# Shaping a nanobody against a CdiI immunity protein domain

This site asks a binder to cover greasy side chains that lie right beside charged ones. Shielding leucine or phenylalanine from water is generally favourable, but shielding arginine or glutamate is costly unless it finds a polar partner. The target is a CdiI immunity protein domain-containing protein from Micromonosporaceae, and the sequence may be just one domain of it.

Target sequence: MTDIGSSGLPESLRARIAERSALSPIDKVRALLHGYVHDADSFDEVREELRDTAETSTLFLEQYLVALETILSEPQPEGTLLRLVAGDGNRGLDDPTDASAAAYLRRLLETLRSVIASAKG

Starting nanobody: QVQLQESGGGLVQAGGSLRLSCAASGRTSYIEYMGWFRQAPGKEREFVATVNLKDGSIVYADFVKGRFTLSRDNAKNMVYLQMNSLKPEDTAVYYCGAWEFSDDDDAPIDRLYWGQGTQVTVSS

A model of the two together, with the target as the first chain:
Amino acid sequence: MTDIGSSGLPESLRARIAERSALSPIDKVRALLHGYVHDADSFDEVREELRDTAETSTLFLEQYLVALETILSEPQPEGTLLRLVAGDGNRGLDDPTDASAAAYLRRLLETLRSVIASAKG
Amino acid sequence: QVQLQESGGGLVQAGGSLRLSCAASGRTSYIEYMGWFRQAPGKEREFVATVNLKDGSIVYADFVKGRFTLSRDNAKNMVYLQMNSLKPEDTAVYYCGAWEFSDDDDAPIDRLYWGQGTQVTVSS
């Protein structure tokens, strides 16, 4: 399905979207975590919210996917991934380490891939 | 979470008028733009009109040419599209859209919402 948010937007809105699209991969992952994870009661809720978004637009979700791939494929300063998940995501991890945080982010990445693929199928 | 509900579509003769409504509900404090877009069968979705909720500025697509007027009720997070002098080429599904942006370093948010759409059919 074609992303309905990509066509014919007025200049001021396109500029605003471009401004947000230029954020760093880290800041995009922070936006994903605050928008969908921070206040969620369960991962099932995270999945449902992402699916609902994908059914209406994948504009930012596709950017979040690339951002997650980027931060997980590159070395990060010690503590960075933990601060994302425990802080921005408000997730208490049983083992509060970067490795545990990376595992959570990989789960989120796989979920995001799935909901985007389903919306485009 | 934001939900958008459109209403006001229908069947009207050329030259007639319709008024579309869109209500935004839920956590609406970060909505920065709201507007109307339309999609005719076999065509891409196209911009009709938007309002910037921070400064009140309104932008219309060129084809509107004064026939449509966008207005809002900020207290209720409502936007309206008054469509006058309707033509058969205005036939489309009309979608309400809302853009949520937050520059708050403690809670960055970037989300786009669309309603389900309301059909407008203009008979010749």

Residues are numbered sequentially along each chain, not by an antibody scheme. Every structure and outcome here is computed, and none is measured in a laboratory. Each step mutates the best design so far, called the incumbent, and is judged against it.

## CDR1 and CDR3 along the target's helices

Problem: Does binding get worse or better with glutamate 32 to leucine in CDR1 and aspartate 105 to histidine in CDR3?

Solution: Worse, the prediction says. The binder's Glu32 forms a salt bridge with target Arg16, whereas the uncharged Leu32 finds no lasting partner. His105 keeps the backbone hydrogen bond to target Arg30, so the missing salt bridge is the likelier cause. The starting design remains the incumbent.

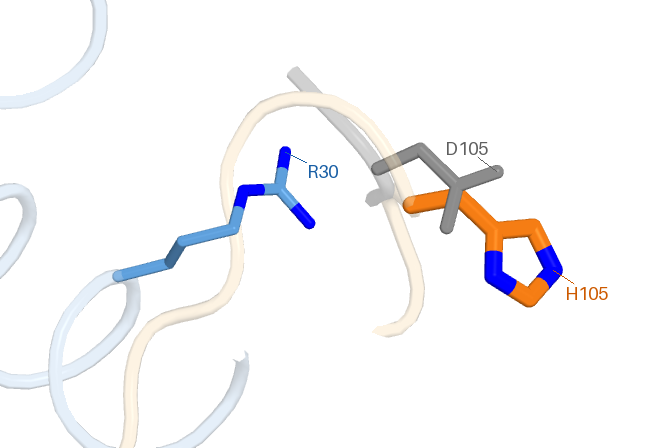
Aspartate 105 to histidine beside target Arg30, with the old side chain gray, the new one orange and the target blue. Dashes in these pictures mark polar contacts in a single prediction; the description keeps to bonds found in a majority of the models.

Problem: Would you expect tryptophan 99 to phenylalanine and aspartate 105 to threonine, both in CDR3, to destabilise the complex?

Solution: No, predicted stability stays about the same. The smaller ring of Phe99 still rests on target Leu13. Thr105 loses the backbone bond to target Arg30, while binder Leu112 gains contact with target Phe60. These shifts may offset each other, and neither mutation is kept.

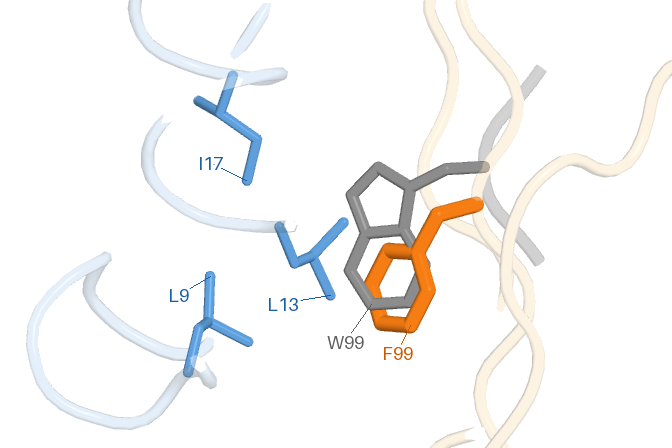
Tryptophan 99 to phenylalanine, with target Leu9, Leu13 and Ile17.

Problem: Will the target be bound less tightly after tryptophan 99 to tyrosine and leucine 112 to proline, at opposite ends of CDR3?

Solution: No, it is predicted to be bound more tightly. Tyr99 keeps tryptophan's contact with target Leu13 and also reaches Leu9. Where binder Leu112 only grazes target Ser57, Pro112 sits against Thr53, and its ring may stiffen the base of the loop. Either mutation could be responsible, and both enter the new incumbent.

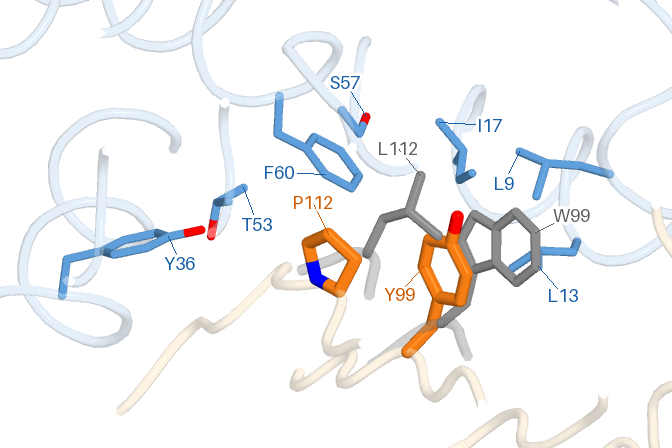
Tryptophan 99 to tyrosine and leucine 112 to proline, with target residues including Leu9, Leu13, Thr53 and Ser57.

## Position 33 and the CDR3 loop

Problem: How would you summarise the effect on binding of tyrosine 33 to isoleucine in CDR1 with alanine 107 to threonine in CDR3?

Solution: Predicted binding is essentially unaltered. Binder Tyr33 lies against target Ser12, Leu13 and Arg16 and hydrogen-bonds to the Ser12 backbone, while Ile33 keeps only Leu13. In possible compensation, Thr107 meets target His34 more fully than alanine does. Binder Phe47 also gains a backbone bond with target Gly8 and contact with Leu9, and binder Arg111 hydrogen-bonds to target Tyr36. The incumbent stays.

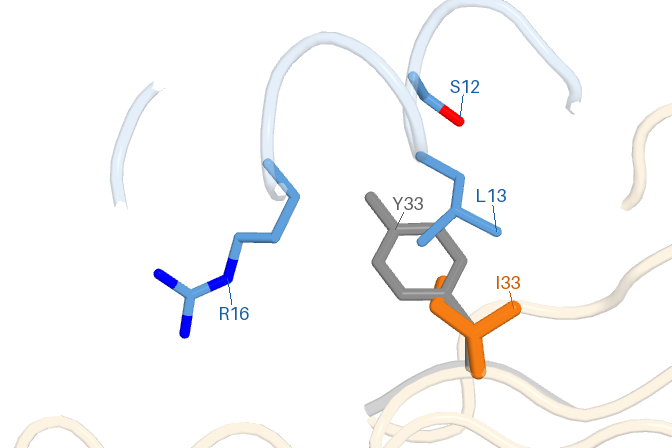
Tyrosine 33 to isoleucine, with target Ser12, Leu13 and Arg16.

Problem: If you introduce tyrosine 33 to glycine and, in CDR3, phenylalanine 101 to tryptophan, does binding go down?

Solution: Yes, predicted binding drops sharply. The variant cannot be placed reliably on the target, so only the old contacts offer clues. Binder Phe101 nestles among target Leu13, Arg16, Ile17, Arg20 and Phe60, where tryptophan may be too bulky. Glycine, meanwhile, leaves position 33 with no side chain to cover Leu13. Both mutations are discarded.

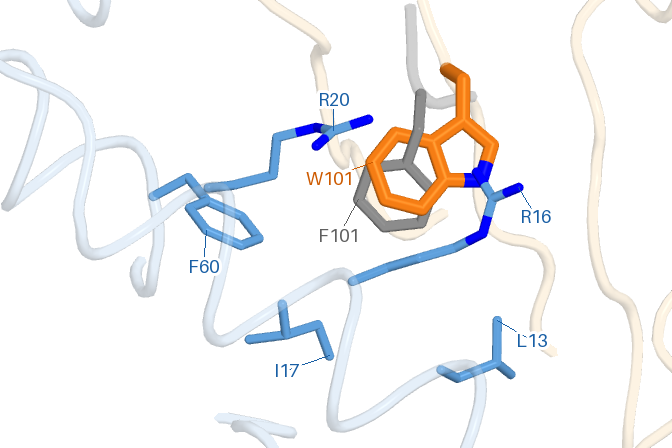
Phenylalanine 101 to tryptophan among target Leu13, Arg16, Ile17, Arg20 and Phe60.

Problem: Is binding worse or better with tyrosine 33 to methionine and, in CDR3, proline 108 to tyrosine?

Solution: Far worse, as modelled. Met33 retains only target Leu13, and Tyr108 keeps proline's contacts with target Arg30 and Ala31 but trades His34 for Asp27. New contacts from binder Glu32, Arg45 and Phe47 do not rescue the design. Since Ile33 sheds the same contacts without evident harm, suspicion falls on replacing a compact, rigid proline with a large ring, though neither mutation is tested alone. The incumbent stands.

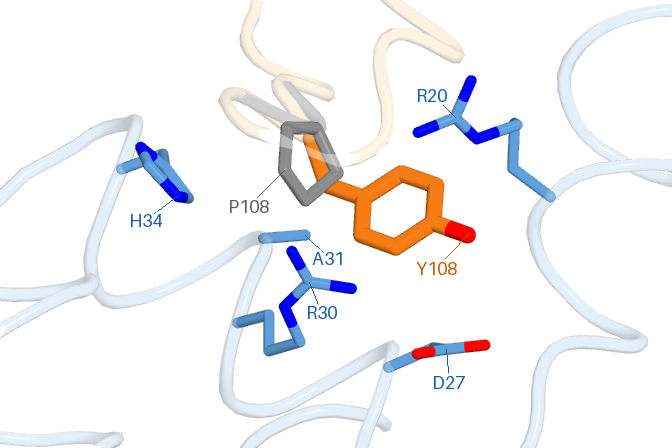
Proline 108 to tyrosine, with target Arg20, Asp27, Arg30, Ala31 and His34.

Problem: Would you expect tyrosine 33 to proline and phenylalanine 101 to tyrosine to destabilise the complex?

Solution: Yes, it is predicted to be greatly destabilised, and no trustworthy bound arrangement emerges. Tyr101 may push a hydroxyl toward the target's nonpolar Ile17 and Phe60. Pro33 lacks both tyrosine's aromatic ring and a backbone NH, and could distort CDR1. Either might explain the result, and neither is kept.

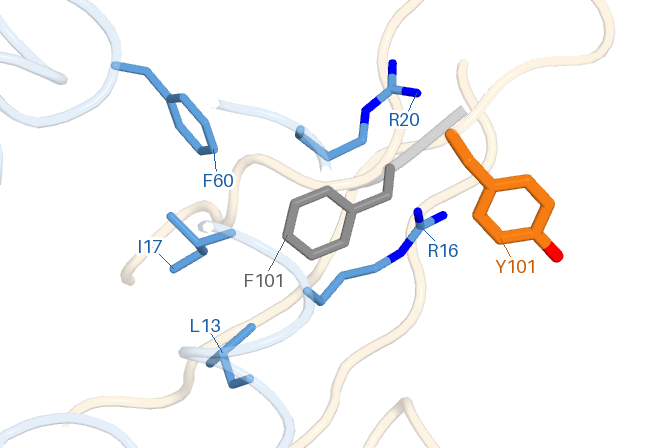
Phenylalanine 101 to tyrosine, laid onto the earlier design's pose, with target Leu13, Arg16, Ile17, Arg20 and Phe60.

## Position 105 and the shorter loops

Problem: Will the target be held less tightly after serine 29 to phenylalanine in CDR1 and aspartate 105 to glutamate?

Solution: No, more tightly, according to the prediction. Neither serine nor phenylalanine at binder position 29 touches the target consistently, and Glu105 makes the same backbone bond to target Arg30 as aspartate. The contacts do not explain the gain. Both mutations pass into the incumbent.

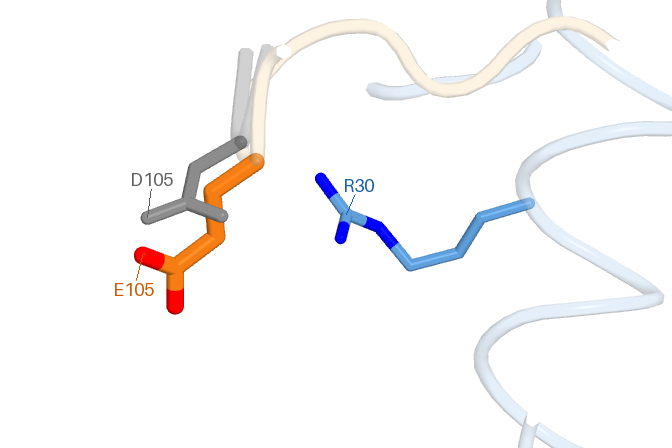
Aspartate 105 to glutamate beside target Arg30.

Problem: What is the consequence for binding of tyrosine 33 to isoleucine together with glutamate 105 to proline?

Solution: Predicted binding is enhanced. Ile33 gives up a hydrogen bond to target Ser12 but stays on Leu13. Pro105 preserves the backbone bond to target Arg30 and may steady the loop. Elsewhere, binder Phe47 settles onto target Gly8 and Leu9, bonding backbone to backbone with Gly8, and binder Asp103 no longer sits near the like charge of target Glu19.

This variant becomes the incumbent. Ile33 also appears in an earlier, neutral pair, so the benefit may depend on Pro105 or on the surrounding sequence.

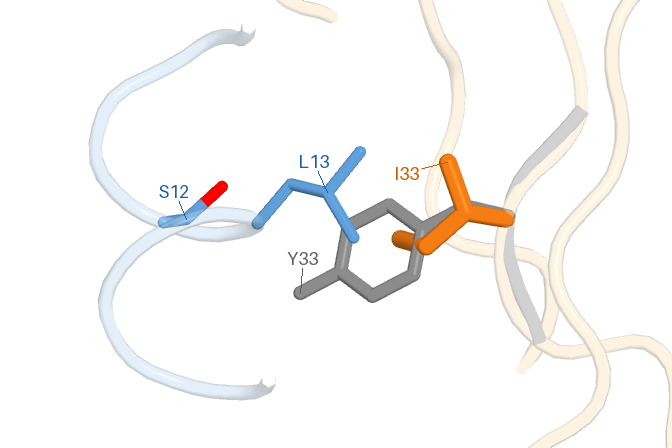
Tyrosine 33 to isoleucine, with target Ser12 and Leu13.

Problem: If you introduce valine 59 to phenylalanine in CDR2 and proline 105 to leucine, does binding go down?

Solution: Yes, it falls steeply in the prediction. Binder Val59 just brushes target Pro10, while the larger Phe59 leans on Ser12, and binder Phe47 loses its packing against target Gly8. Leu105 still makes the backbone bond to target Arg30. Added bulk at 59 or lost rigidity at 105 may matter, but these modest shifts hardly explain so large a drop. The incumbent is unchanged.

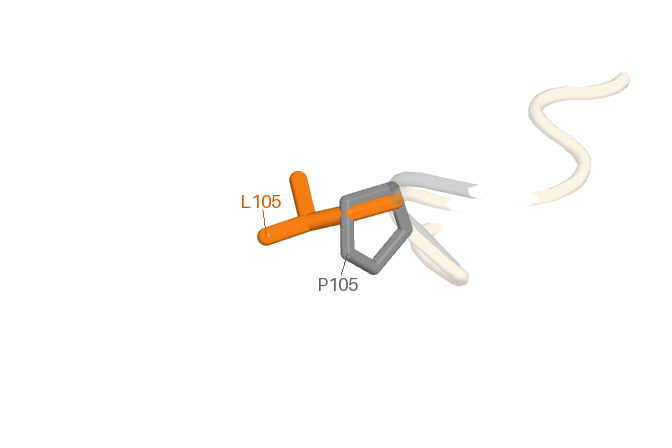
Proline 105 to leucine, with no target residue near enough to be drawn.

## Charged side chains and their neighbours

Problem: Does binding get worse or better with tyrosine 99 to phenylalanine and arginine 111 to methionine, both in CDR3?

Solution: Much worse, by prediction, with no dependable model of the complex. In the incumbent, Tyr99 touches target Leu13, while Arg111 lies along target Tyr36, hydrogen-bonds to the Gly35 backbone and forms a salt bridge with Glu49. Methionine can supply neither polar interaction. Because Phe99 is tolerated in an earlier pair, losing the arginine is the more plausible cause. Neither mutation is kept.

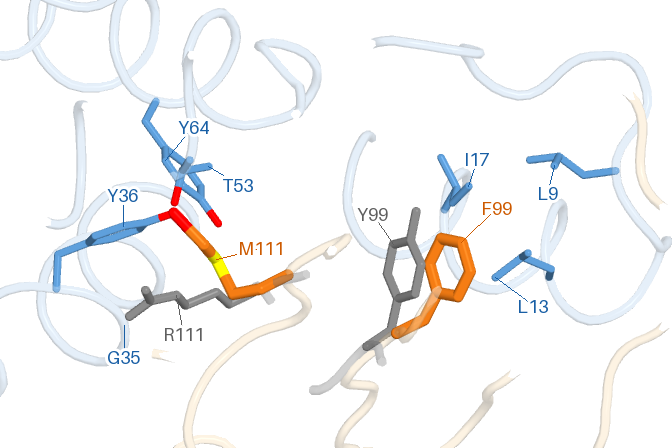
Arginine 111 to methionine and tyrosine 99 to phenylalanine, with target residues including Leu9, Leu13, Gly35 and Tyr36.

Problem: Would you expect proline 105 to glutamine and its neighbour aspartate 106 to lysine to destabilise the complex?

Solution: Yes, severe destabilisation is predicted, and the binder's placement becomes uncertain. In the incumbent, Pro105 and Asp106 bond through their backbones to target Arg30 and His34, respectively. Glutamine may loosen this stretch, and lysine reverses a charge in the neighbourhood of the positive Arg30. The incumbent stays.

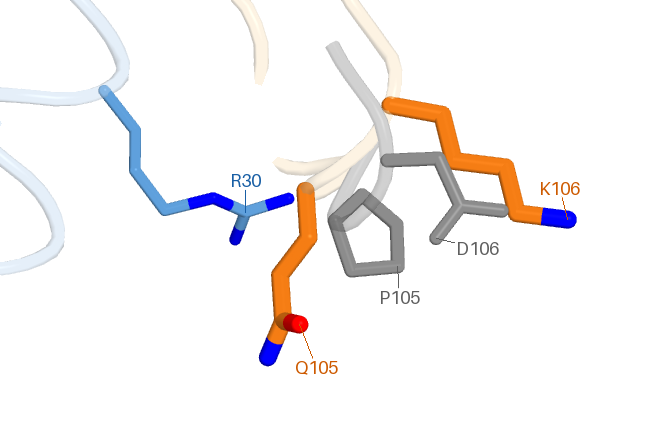
Aspartate 106 to lysine and proline 105 to glutamine, laid onto the earlier design's pose beside target Arg30.

Problem: Will the target be bound less tightly after glutamate 32 to methionine and arginine 111 to leucine?

Solution: Yes, far less tightly in the prediction, which finds no convincing way to seat the binder. Nonpolar side chains cannot reproduce the salt bridges from binder Glu32 to target Arg16 or from binder Arg111 to target Glu49. This agrees with the earlier losses involving each position, without showing which matters more. Both mutations are dropped.

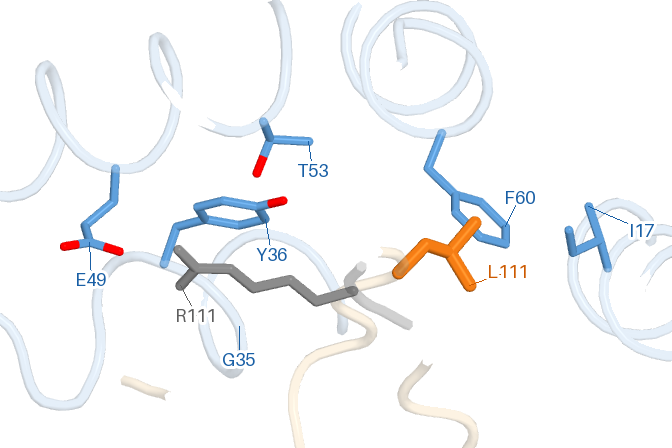
Arginine 111 to leucine, laid onto the earlier design's pose, with target residues including Gly35, Tyr36 and Glu49.

Problem: How would you sum up the effect of proline 108 to threonine and aspartate 110 to leucine in CDR3?

Solution: Predicted binding is greatly reduced, leaving no reliable structure to inspect. In the incumbent, Pro108 fits against target Arg30 and Ala31. Binder Asp110 pairs with target Arg20, touches Phe60 and bonds through its backbone to Tyr64. Leucine might suit Phe60 but cannot balance Arg20's charge, and threonine may relax the loop. The incumbent holds.

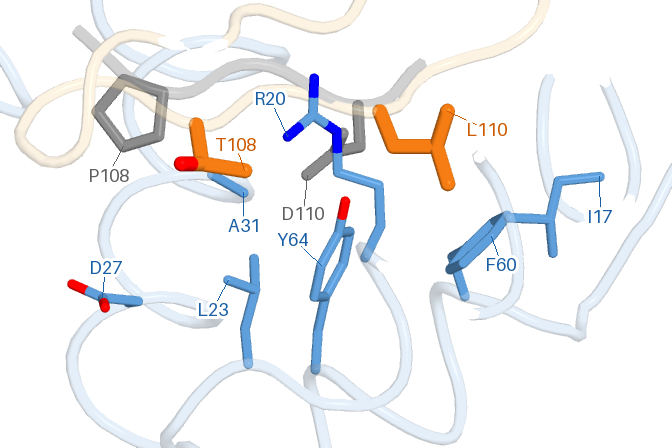
Aspartate 110 to leucine and proline 108 to threonine, with target residues including Arg20, Ala31, Phe60 and Tyr64.

Problem: If you introduce aspartate 106 to histidine and aspartate 110 to serine, does binding go down?

Solution: Yes, computed binding drops a long way, again without a credible bound structure. The backbone bonds to target His34 and Tyr64 could in principle survive, but the salt bridge from position 110 to target Arg20 cannot. The loop probably needs negative charge here, beyond mere polarity, although the two mutations cannot be separated. Neither is kept.

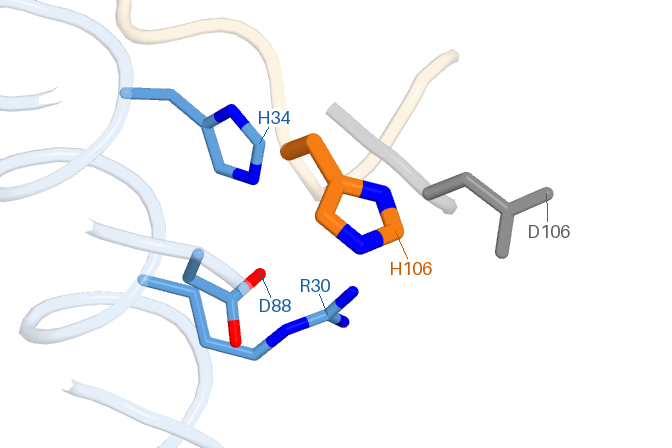
Aspartate 106 to histidine, laid onto the earlier design's pose, with target Arg30, His34 and Asp88.

## The whole interface

The best design comes from the ninth step and is predicted to bind far better than the start. It carries serine 29 to phenylalanine, tyrosine 33 to isoleucine, tryptophan 99 to tyrosine, aspartate 105 to proline and leucine 112 to proline.

Final sequence: QVQLQESGGGLVQAGGSLRLSCAASGRTFYIEIMGWFRQAPGKEREFVATVNLKDGSIVYADFVKGRFTLSRDNAKNMVYLQMNSLKPEDTAVYYCGAYEFSDDPDAPIDRPYWGQGTQVTVSS

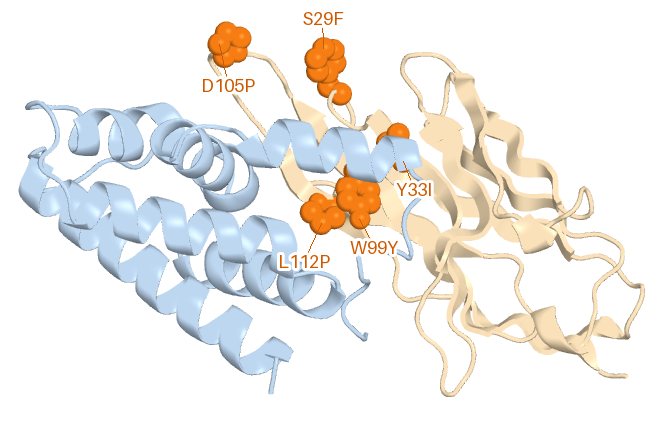
The final complex, with the target pale blue, the binder pale orange and the side chains that differ from the start as orange spheres.

Because mutations come in pairs, preferences at single positions remain inferences. The predictions favour nonpolar cover for target Leu13 from binder Ile33, Tyr99 and Phe101, with Phe101 also reaching target Phe60. The unmutated framework residues Phe37, Phe47 and Trp114 cover the target's N-terminal stretch.

Around that patch they favour complementary charges: binder Glu32, Asp103 and Asp110 facing target Arg16 and Arg20, and binder Arg111 facing target Glu49. In CDR3 they also favour keeping Asp106, with compact prolines at 105, 108 and 112.

They disfavour removing the charges at binder positions 32, 106, 110 and 111, enlarging 59, 101 or 108, and placing glycine or proline at 33.